# Tuning a minibinder against a HIRAN domain-containing protein

The surface this binder covers is made of two stretches of a HIRAN domain-containing protein from Gordonibacter sp. One is a loop running into a helix, and the other is a loop near the end of the sequence shown.

Target sequence: MYEPSKHYATFNIRGMQFSESALVVGSLKVGDKLKLVPEFDNPFDSQAIAVYTGKTRLGYVPREMNELLSMFLYYGYEDAFTCRILAIDLTEHPAKQITAAIYIKDARKK

Starting binder, 92 residues: SKKKLKKFLKKVRKKIRKYRKSGRIKKIEKRLRKIGYTEKDIDIGFDFIDKNKLGGSDDDEDVDEDEVDKLTDKDVIQGFNQAYTAARYLNQ

A model of the two together, with the target as the first chain:
Amino acid sequence: MYEPSKHYATFNIRGMQFSESALVVGSLKVGDKLKLVPEFDNPFDSQAIAVYTGKTRLGYVPREMNELLSMFLYYGYEDAFTCRILAIDLTEHPAKQITAAIYIKDARKK
Amino acid sequence: SKKKLKKFLKKVRKKIRKYRKSGRIKKIEKRLRKIGYTEKDIDIGFDFIDKNKLGGSDDDEDVDEDEVDKLTDKDVIQGFNQAYTAARYLNQ
Repeated sequence: MYEPSKHYATFNIRGMQFSESALVVGSLKVGDKLKLVPEFDNPFDSQAIAVYTGKTRLGYVPREMNELLSMFLYYGYEDAFTCRILAIDLTEHPAKQITAAIYIKDARKK
Repeated sequence: SKKKLKKFLKKVRKKIRKYRKSGRIKKIEKRLRKIGYTEKDIDIGFDFIDKNKLGGSDDDEDVDEDEVDKLTDKDVIQGFNQAYTAARYLNQ
């Protein structure tokens, strides 16, 4: 069956306290595109995947999701994935404020 | 931006002062515990707001009183969350 884009995962952005996320969360909108940036040189977790809005790191993909995704990003398949904000609730605890989803693009059509 | 966040947190600081005088701060603290903050986390966020640790002026005389009066409990919670996140980042 043909599917032009497949849902890969939905997650809450973690670790917002490790970045200047407080400066930008007020300007975020549902549907905003996010960038997945692997941190292969991270001494605490070489599979860590940072989540960016523009030039600002918001936080991280939850560690339990990273093994397969980090592998694909390591080998250059970053264009296979898109990430977008699904929900924002700034009145929740920071660990629950931003829900994001990752989708796999259909590369079969080019 | 940092400037926009500083301005917002100055208003929240003044609203928190009003809530302390009226006793409404206890309702805010109860909501923060329900959201999932520990007592230590609550102290961290309020300390950041009270001491204006993001920078700028140490008082709130420059704050528009009408804008403070428009702030809701949800605005105060949002301000606390941003202050807490910033406090944790700066104390890393």

The first stretch spans target Met16 to Gly26, and the second spans target Leu90 to Gln97. The binder's fifth helix reaches across both. Its N-terminus and first helix lie beside target Ala22 and Leu23, while its second helix and the following loop meet target Glu92 to Pro94.

All structures and binding effects described here are computed, and none has been measured. Each round makes one edit to the binder and compares the result with the parent, the best design up to that point.

## 1. Ser1→Tyr

With tyrosine at the binder's N-terminus, the design ranks lower than the parent. Ser1 makes a backbone-to-backbone hydrogen bond with target Leu23, whereas tyrosine rests against target Leu23 and Val24 without that bond. Binder Thr85 also loses touch with target Met16, so the bulky ring may disturb the fit beyond its own neighborhood.

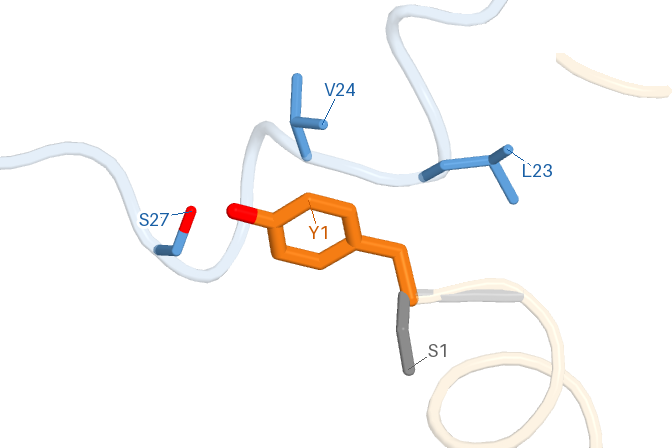
Ser1→Tyr beside target Leu23, Val24 and Ser27, with the old side chain in gray, the new one in orange and target residues in blue. These views use one predicted model apiece and draw its polar contacts as dashes; only those that persist from model to model count as bonds in the text.

## 2. Ser1→Gln

Glutamine at the same position ranks about level with the parent, which stays in place. The backbone hydrogen bond disappears again, and the new residue only grazes target Leu23. This suggests that the bond is dispensable, and that its loss alone does not account for the tyrosine result.

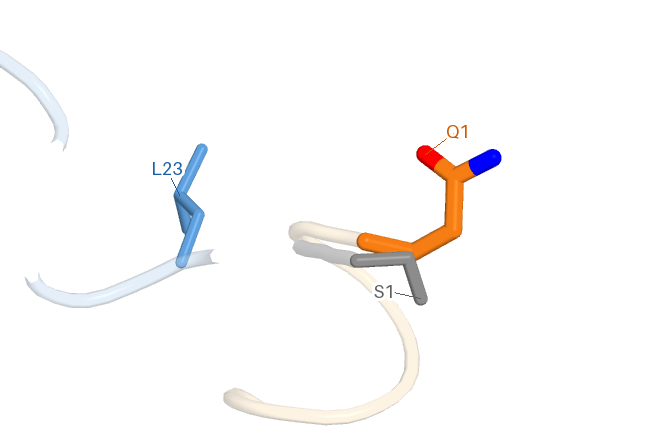
Ser1→Gln with target Leu23.

## 3. Leu5→Ala

Trimming this first-helix leucine to alanine leaves the design ranked far lower. Leu5 covers target Ala22 and Leu23, but alanine reaches only Leu23. A new contact between binder Thr85 and target Gln17 does not compensate. A lone methyl group probably leaves too much of this hydrophobic patch uncovered.

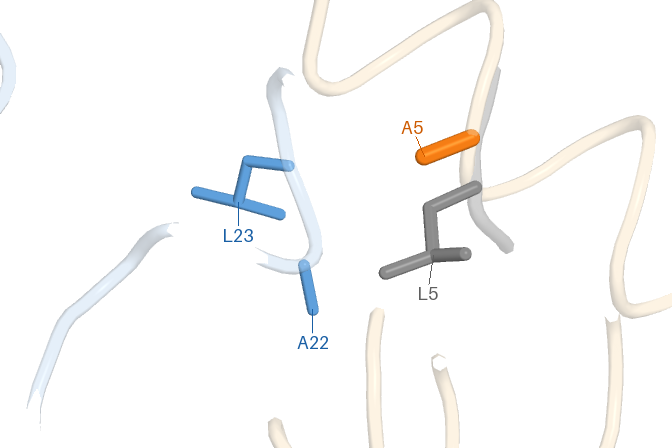
Leu5→Ala next to target Ala22 and Leu23.

## 4. Tyr89→Gln

This edit near the end of the fifth helix ranks far lower. Tyr89 lies along target Gln17, Phe18, Ser19 and Glu20, and its backbone hydrogen-bonds to that of Gln17. With glutamine, the binder cannot be placed reliably on the target. The broad ring likely provides a resting surface that a narrow, flexible side chain cannot.

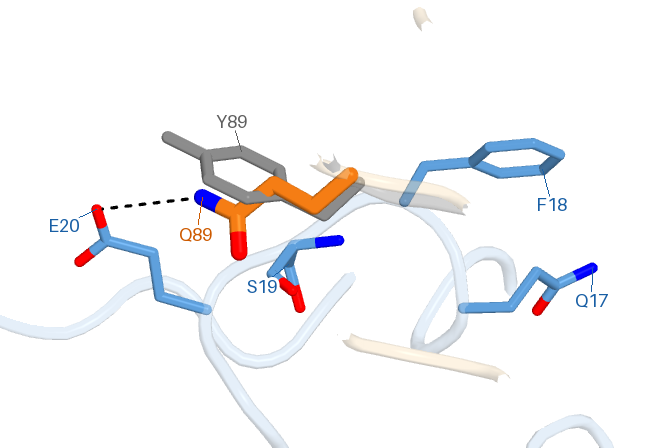
Tyr89→Gln with target Gln17, Phe18, Ser19 and Glu20.

## 5. Tyr37→His

Histidine in the loop after the second helix ranks higher, and this design becomes the parent. Like tyrosine, it sits against target His93 and Pro94. Elsewhere, binder Tyr84 comes into contact with target Pro94, while binder Tyr89 loses its backbone bond to target Gln17. The smaller ring may let the target loop settle closer to the fifth helix.

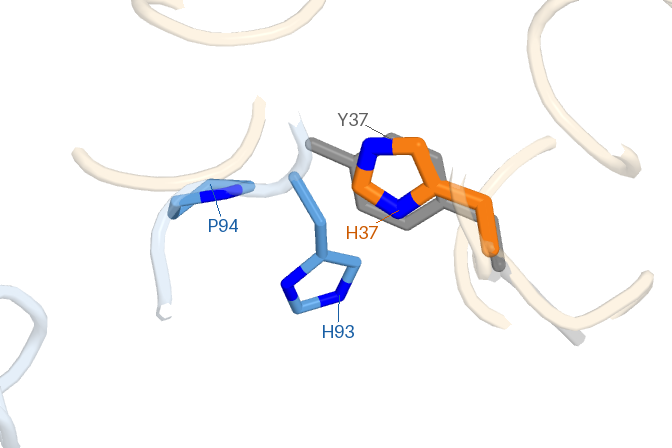
Tyr37→His beside target His93 and Pro94.

## 6. Ile77→Met

The design ranks higher with methionine at this fifth-helix position, and the edit is carried forward along with His37. Both the old and new side chains lean on target Thr91, so the contacts do not explain the gain. Methionine, unbranched and flexible, may mold to the threonine more easily and sit more comfortably in a helix.

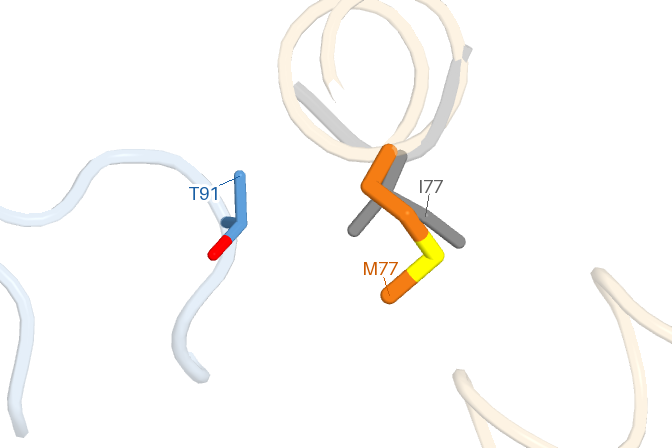
Ile77→Met with target Thr91.

## 7. Asn81→Ser

Serine in the middle of the fifth helix ranks far lower. Asn81 hydrogen-bonds to the backbone of target Leu90 and Glu92, and without it the predicted placement of the binder becomes uncertain. An amide can donate and accept hydrogen bonds through separate atoms. Serine's hydroxyl, on a shorter stalk, probably cannot bridge the same backbone groups.

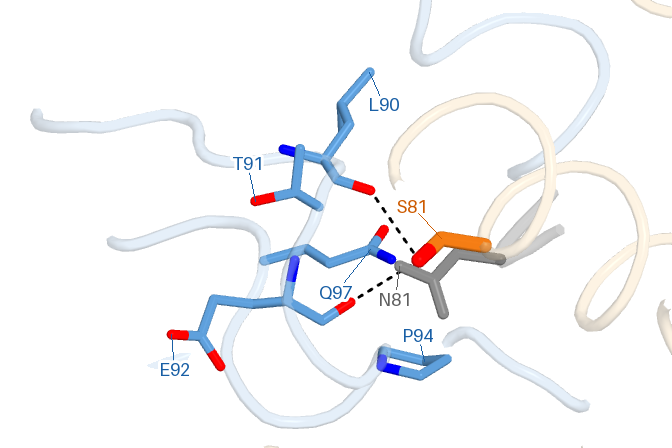
Asn81→Ser near target Leu90, Thr91, Glu92, Pro94 and Gln97.

## 8. Tyr89→Lys

Lysine in place of this tyrosine ranks lower. It keeps contact with target Ser19 and Glu20 but lets go of Gln17 and Phe18, and binder Thr85 parts from target Met16. Any attraction between the positive charge and Glu20 seems too little to repay the lost coverage.

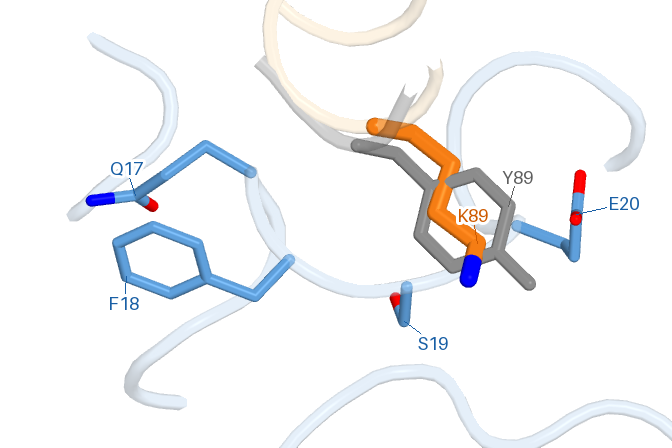
Tyr89→Lys along target Gln17 to Glu20.

## 9. Gln78→Leu

Putting leucine at this fifth-helix position gives a design that ranks far lower. It touches target Leu90 just as glutamine does, but binder Gln82, a turn along the helix, loses contact with target Val25. Pairing two leucines looks attractive on paper, and the contacts do not fully explain the drop. The branched side chain may unsettle its neighbor.

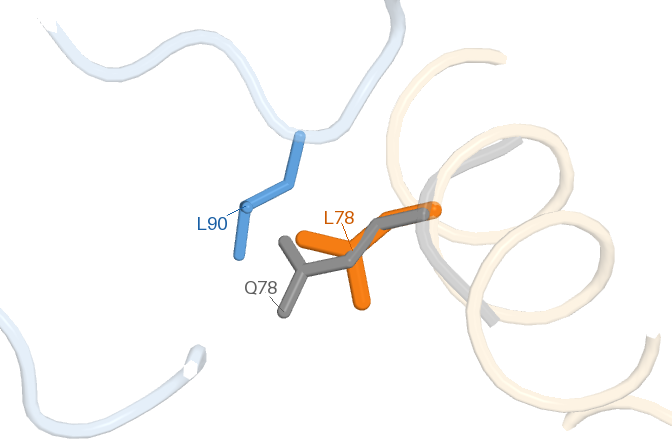
Gln78→Leu beside target Leu90.

## 10. Tyr89→Leu

The leucine variant ranks far below the parent. Like lysine, it reaches only target Ser19 and Glu20. Binder Thr85 trades target Met16 for Gln17, and binder Arg88 picks up target Phe18. Farther away, binder Lys2 and Ile35 lose target Leu23 and His93, respectively. With polar, charged and aliphatic replacements all ranking lower, the size and flat shape of tyrosine appear to matter.

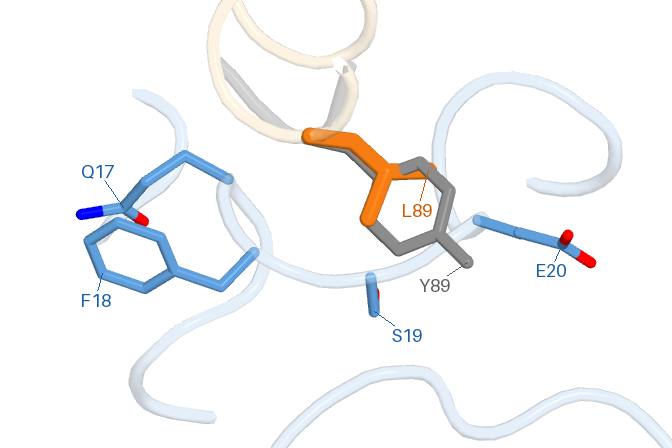
Tyr89→Leu with target Gln17, Phe18, Ser19 and Glu20.

## 11. Gln82→Asn

Shortening this fifth-helix side chain by one methylene group makes the design rank far lower. Gln82 hydrogen-bonds to the backbone of target Ala22 and rests against target Val25. The asparagine variant has no dependable predicted position on the target. Since the amide is unchanged, the likely problem is reach.

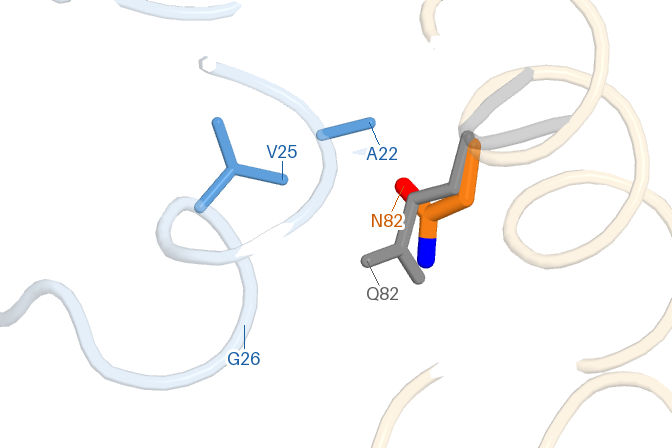
Gln82→Asn near target Ala22, Val25 and Gly26, with the variant overlaid on the parent's pose.

## 12. Ser1→Ala

Alanine at the N-terminus ranks much the same as the parent, so serine stays. A simple contact with target Leu23 replaces the backbone hydrogen bond. Taken with the glutamine and tyrosine results, this suggests that the position accepts small or flexible residues more readily than a large ring.

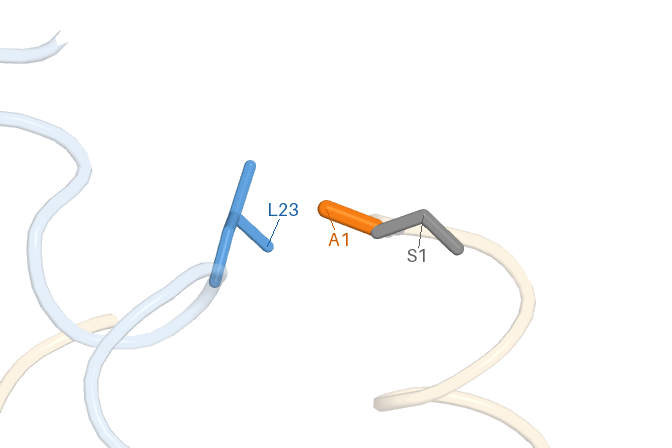
Ser1→Ala next to target Leu23.

## 13. Asp41→Ser

This edit in the third helix ranks far lower. Asp41 only brushes target His93, yet the serine variant cannot be positioned with any certainty. So faint a contact does not explain the result. The carboxylate may interact electrostatically with the histidine, or help hold the binder's own fold together.

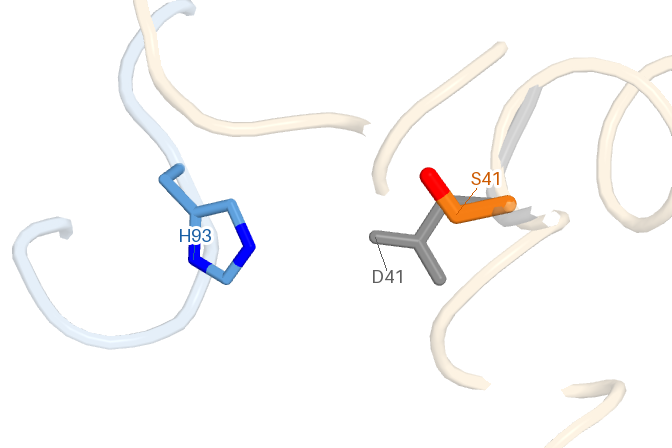
Asp41→Ser near target His93, with the variant superimposed on the parent's pose.

## 14. Leu5→Tyr

A tyrosine here in the first helix ranks lower. It still covers target Ala22 and Leu23, but binder Ser1 loses its backbone bond to Leu23, and binder Lys2 loses contact with that residue too. The ring may push the N-terminus away. Alanine seems too small for this spot and tyrosine too large.

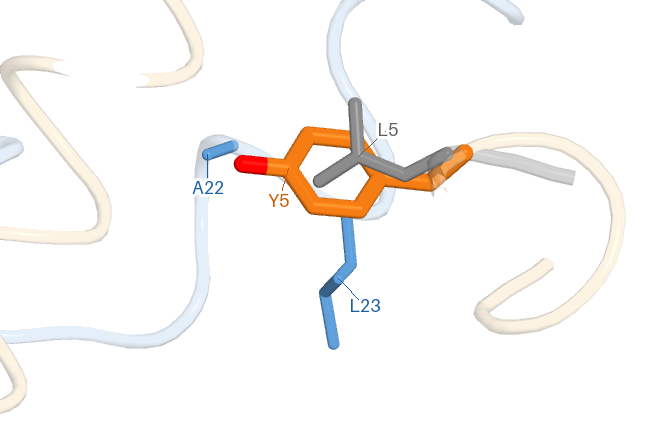
Leu5→Tyr against target Ala22 and Leu23.

## 15. Ala86→Tyr

With tyrosine at this fifth-helix position, the design ranks higher and takes over as the parent. Alanine makes only glancing contact with target Ala22. Tyrosine lies against target Glu20, Ala22 and Leu23 and hydrogen-bonds to Glu20. It appears to fill unused space with suitable chemistry, offering a ring to the hydrophobic residues and a hydroxyl that can pair with the glutamate.

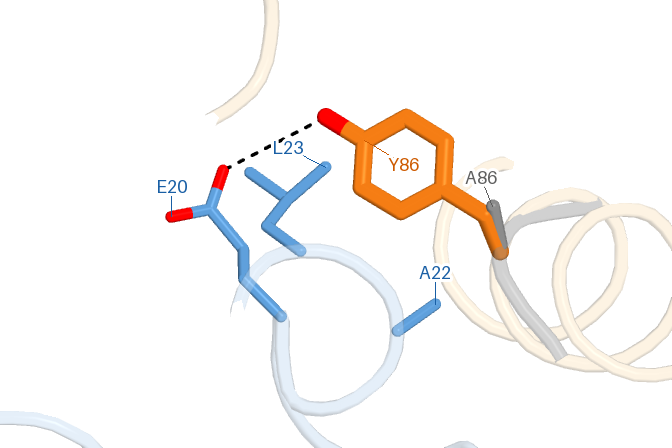
Ala86→Tyr with target Glu20, Ala22 and Leu23.

## 16. Arg88→Lys

Exchanging one positive side chain for another late in the fifth helix leaves the ranking essentially unchanged, and arginine is retained. Both residues rest against target Gln17. That contact apparently does not depend on arginine's guanidinium group.

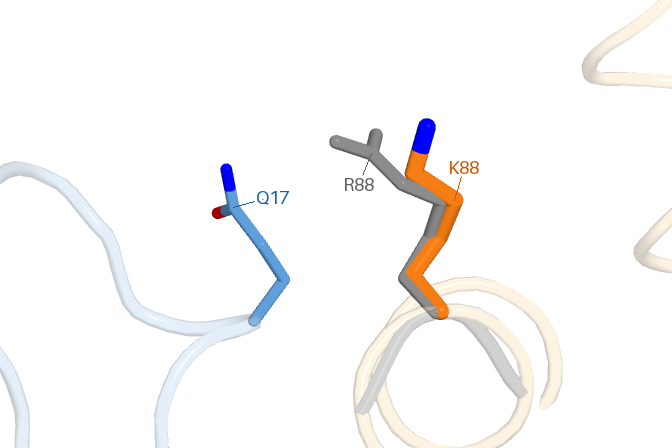
Arg88→Lys beside target Gln17.

## 17. His37→Gln

Glutamine in this loop ranks on a par with histidine, so the parent keeps His37. The new side chain touches target His93 but no longer Pro94. Binder Ile35 also loses target His93, while binder Asn81 gains a hydrogen bond to the backbone of target Thr91. These changes may offset each other, and a ring does not seem essential here.

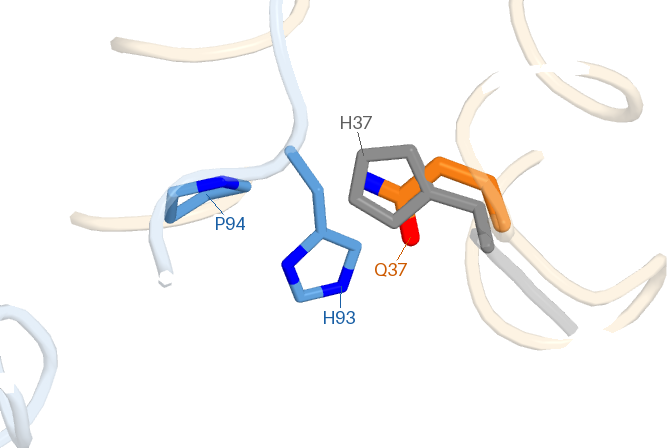
His37→Gln with target His93 and Pro94.

## 18. Asn81→Ile

The design ranks far lower with isoleucine at this position. As with serine, the prediction settles on no trustworthy arrangement of the complex. A hydrocarbon side chain cannot replace the hydrogen bonds from Asn81 to the backbone of target Leu90 and Glu92. Together, the two variants suggest that both the polarity and the geometry of the amide count.

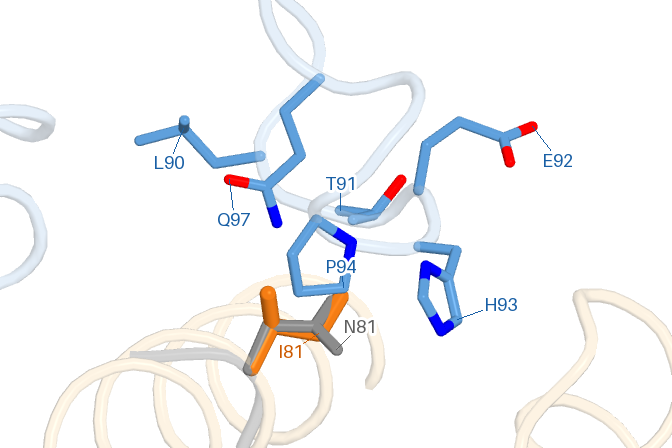
Asn81→Ile near target Leu90 to Pro94 and Gln97, with the variant overlaid on the parent's pose.

## 19. Ile35→Tyr

Tyrosine at this second-helix position ranks far lower. Ile35 fits against target Glu92 and His93, whereas tyrosine makes no consistent contact with the target, and the whole binder shifts position. The longer ring probably cannot fit where the compact isoleucine sits.

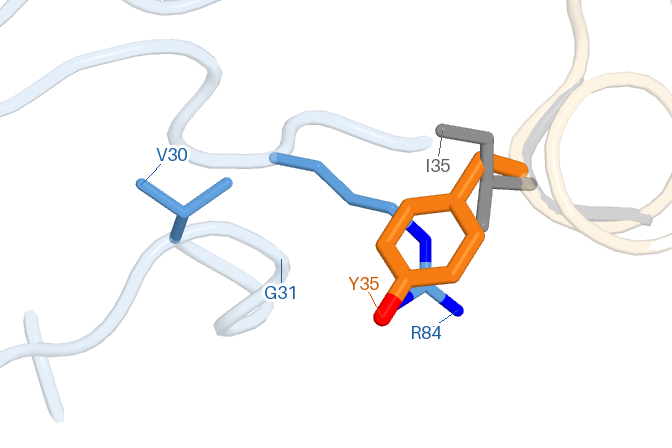
Ile35→Tyr with the old binder superimposed on the new pose, showing target Val30, Gly31 and Arg84.

## The resulting design

The best design overall comes from round 15 and carries Tyr37→His, Ile77→Met and Ala86→Tyr. It ranks far higher than the starting binder, and its interface is predicted with confidence. In this model, binder Tyr89 again has its backbone bond to target Gln17, and binder Gln92 hydrogen-bonds to the backbone of that same residue.

Final sequence: SKKKLKKFLKKVRKKIRKYRKSGRIKKIEKRLRKIGHTEKDIDIGFDFIDKNKLGGSDDDEDVDEDEVDKLTDKDVMQGFNQAYTYARYLNQ

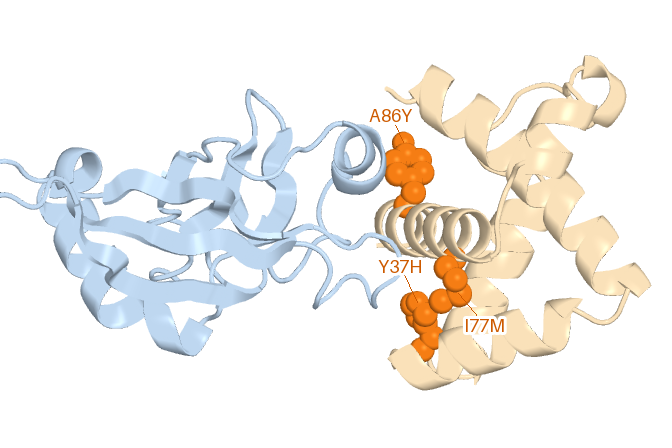
The whole final complex, with the target in pale blue, the binder in pale orange and the side chains that differ from the start as orange spheres.

## What the target wants from a binder

The predictions favor a helix that spans both stretches of the target and grips their backbone with amides of the right length. Binder Asn81 serves target Leu90 and Glu92, and binder Gln82 serves target Ala22. Shortening either one, or making position 81 hydrophobic, is strongly disfavored.

Along the first stretch, the predictions favor tyrosine at binder position 89 to cover target Gln17 to Glu20, and at position 86 to bond with target Glu20 while lying against Ala22 and Leu23. That hydrophobic pair also suits a medium-sized aliphatic side chain, leucine, at binder position 5.

At the target's Leu90 to Pro94 loop, the favored binder residues are a flexible methionine at 77, a compact isoleucine at 35, and histidine or glutamine at 37. Binder Gln78 and Asp41 are worth keeping, although their contacts reveal little about why.

Binder positions 1 and 88 tolerate modest changes with no predicted gain. Extra bulk appears to pay where there is room and a matching partner, as at 86, and the predictions advise against tyrosine at 1, 5 and 35.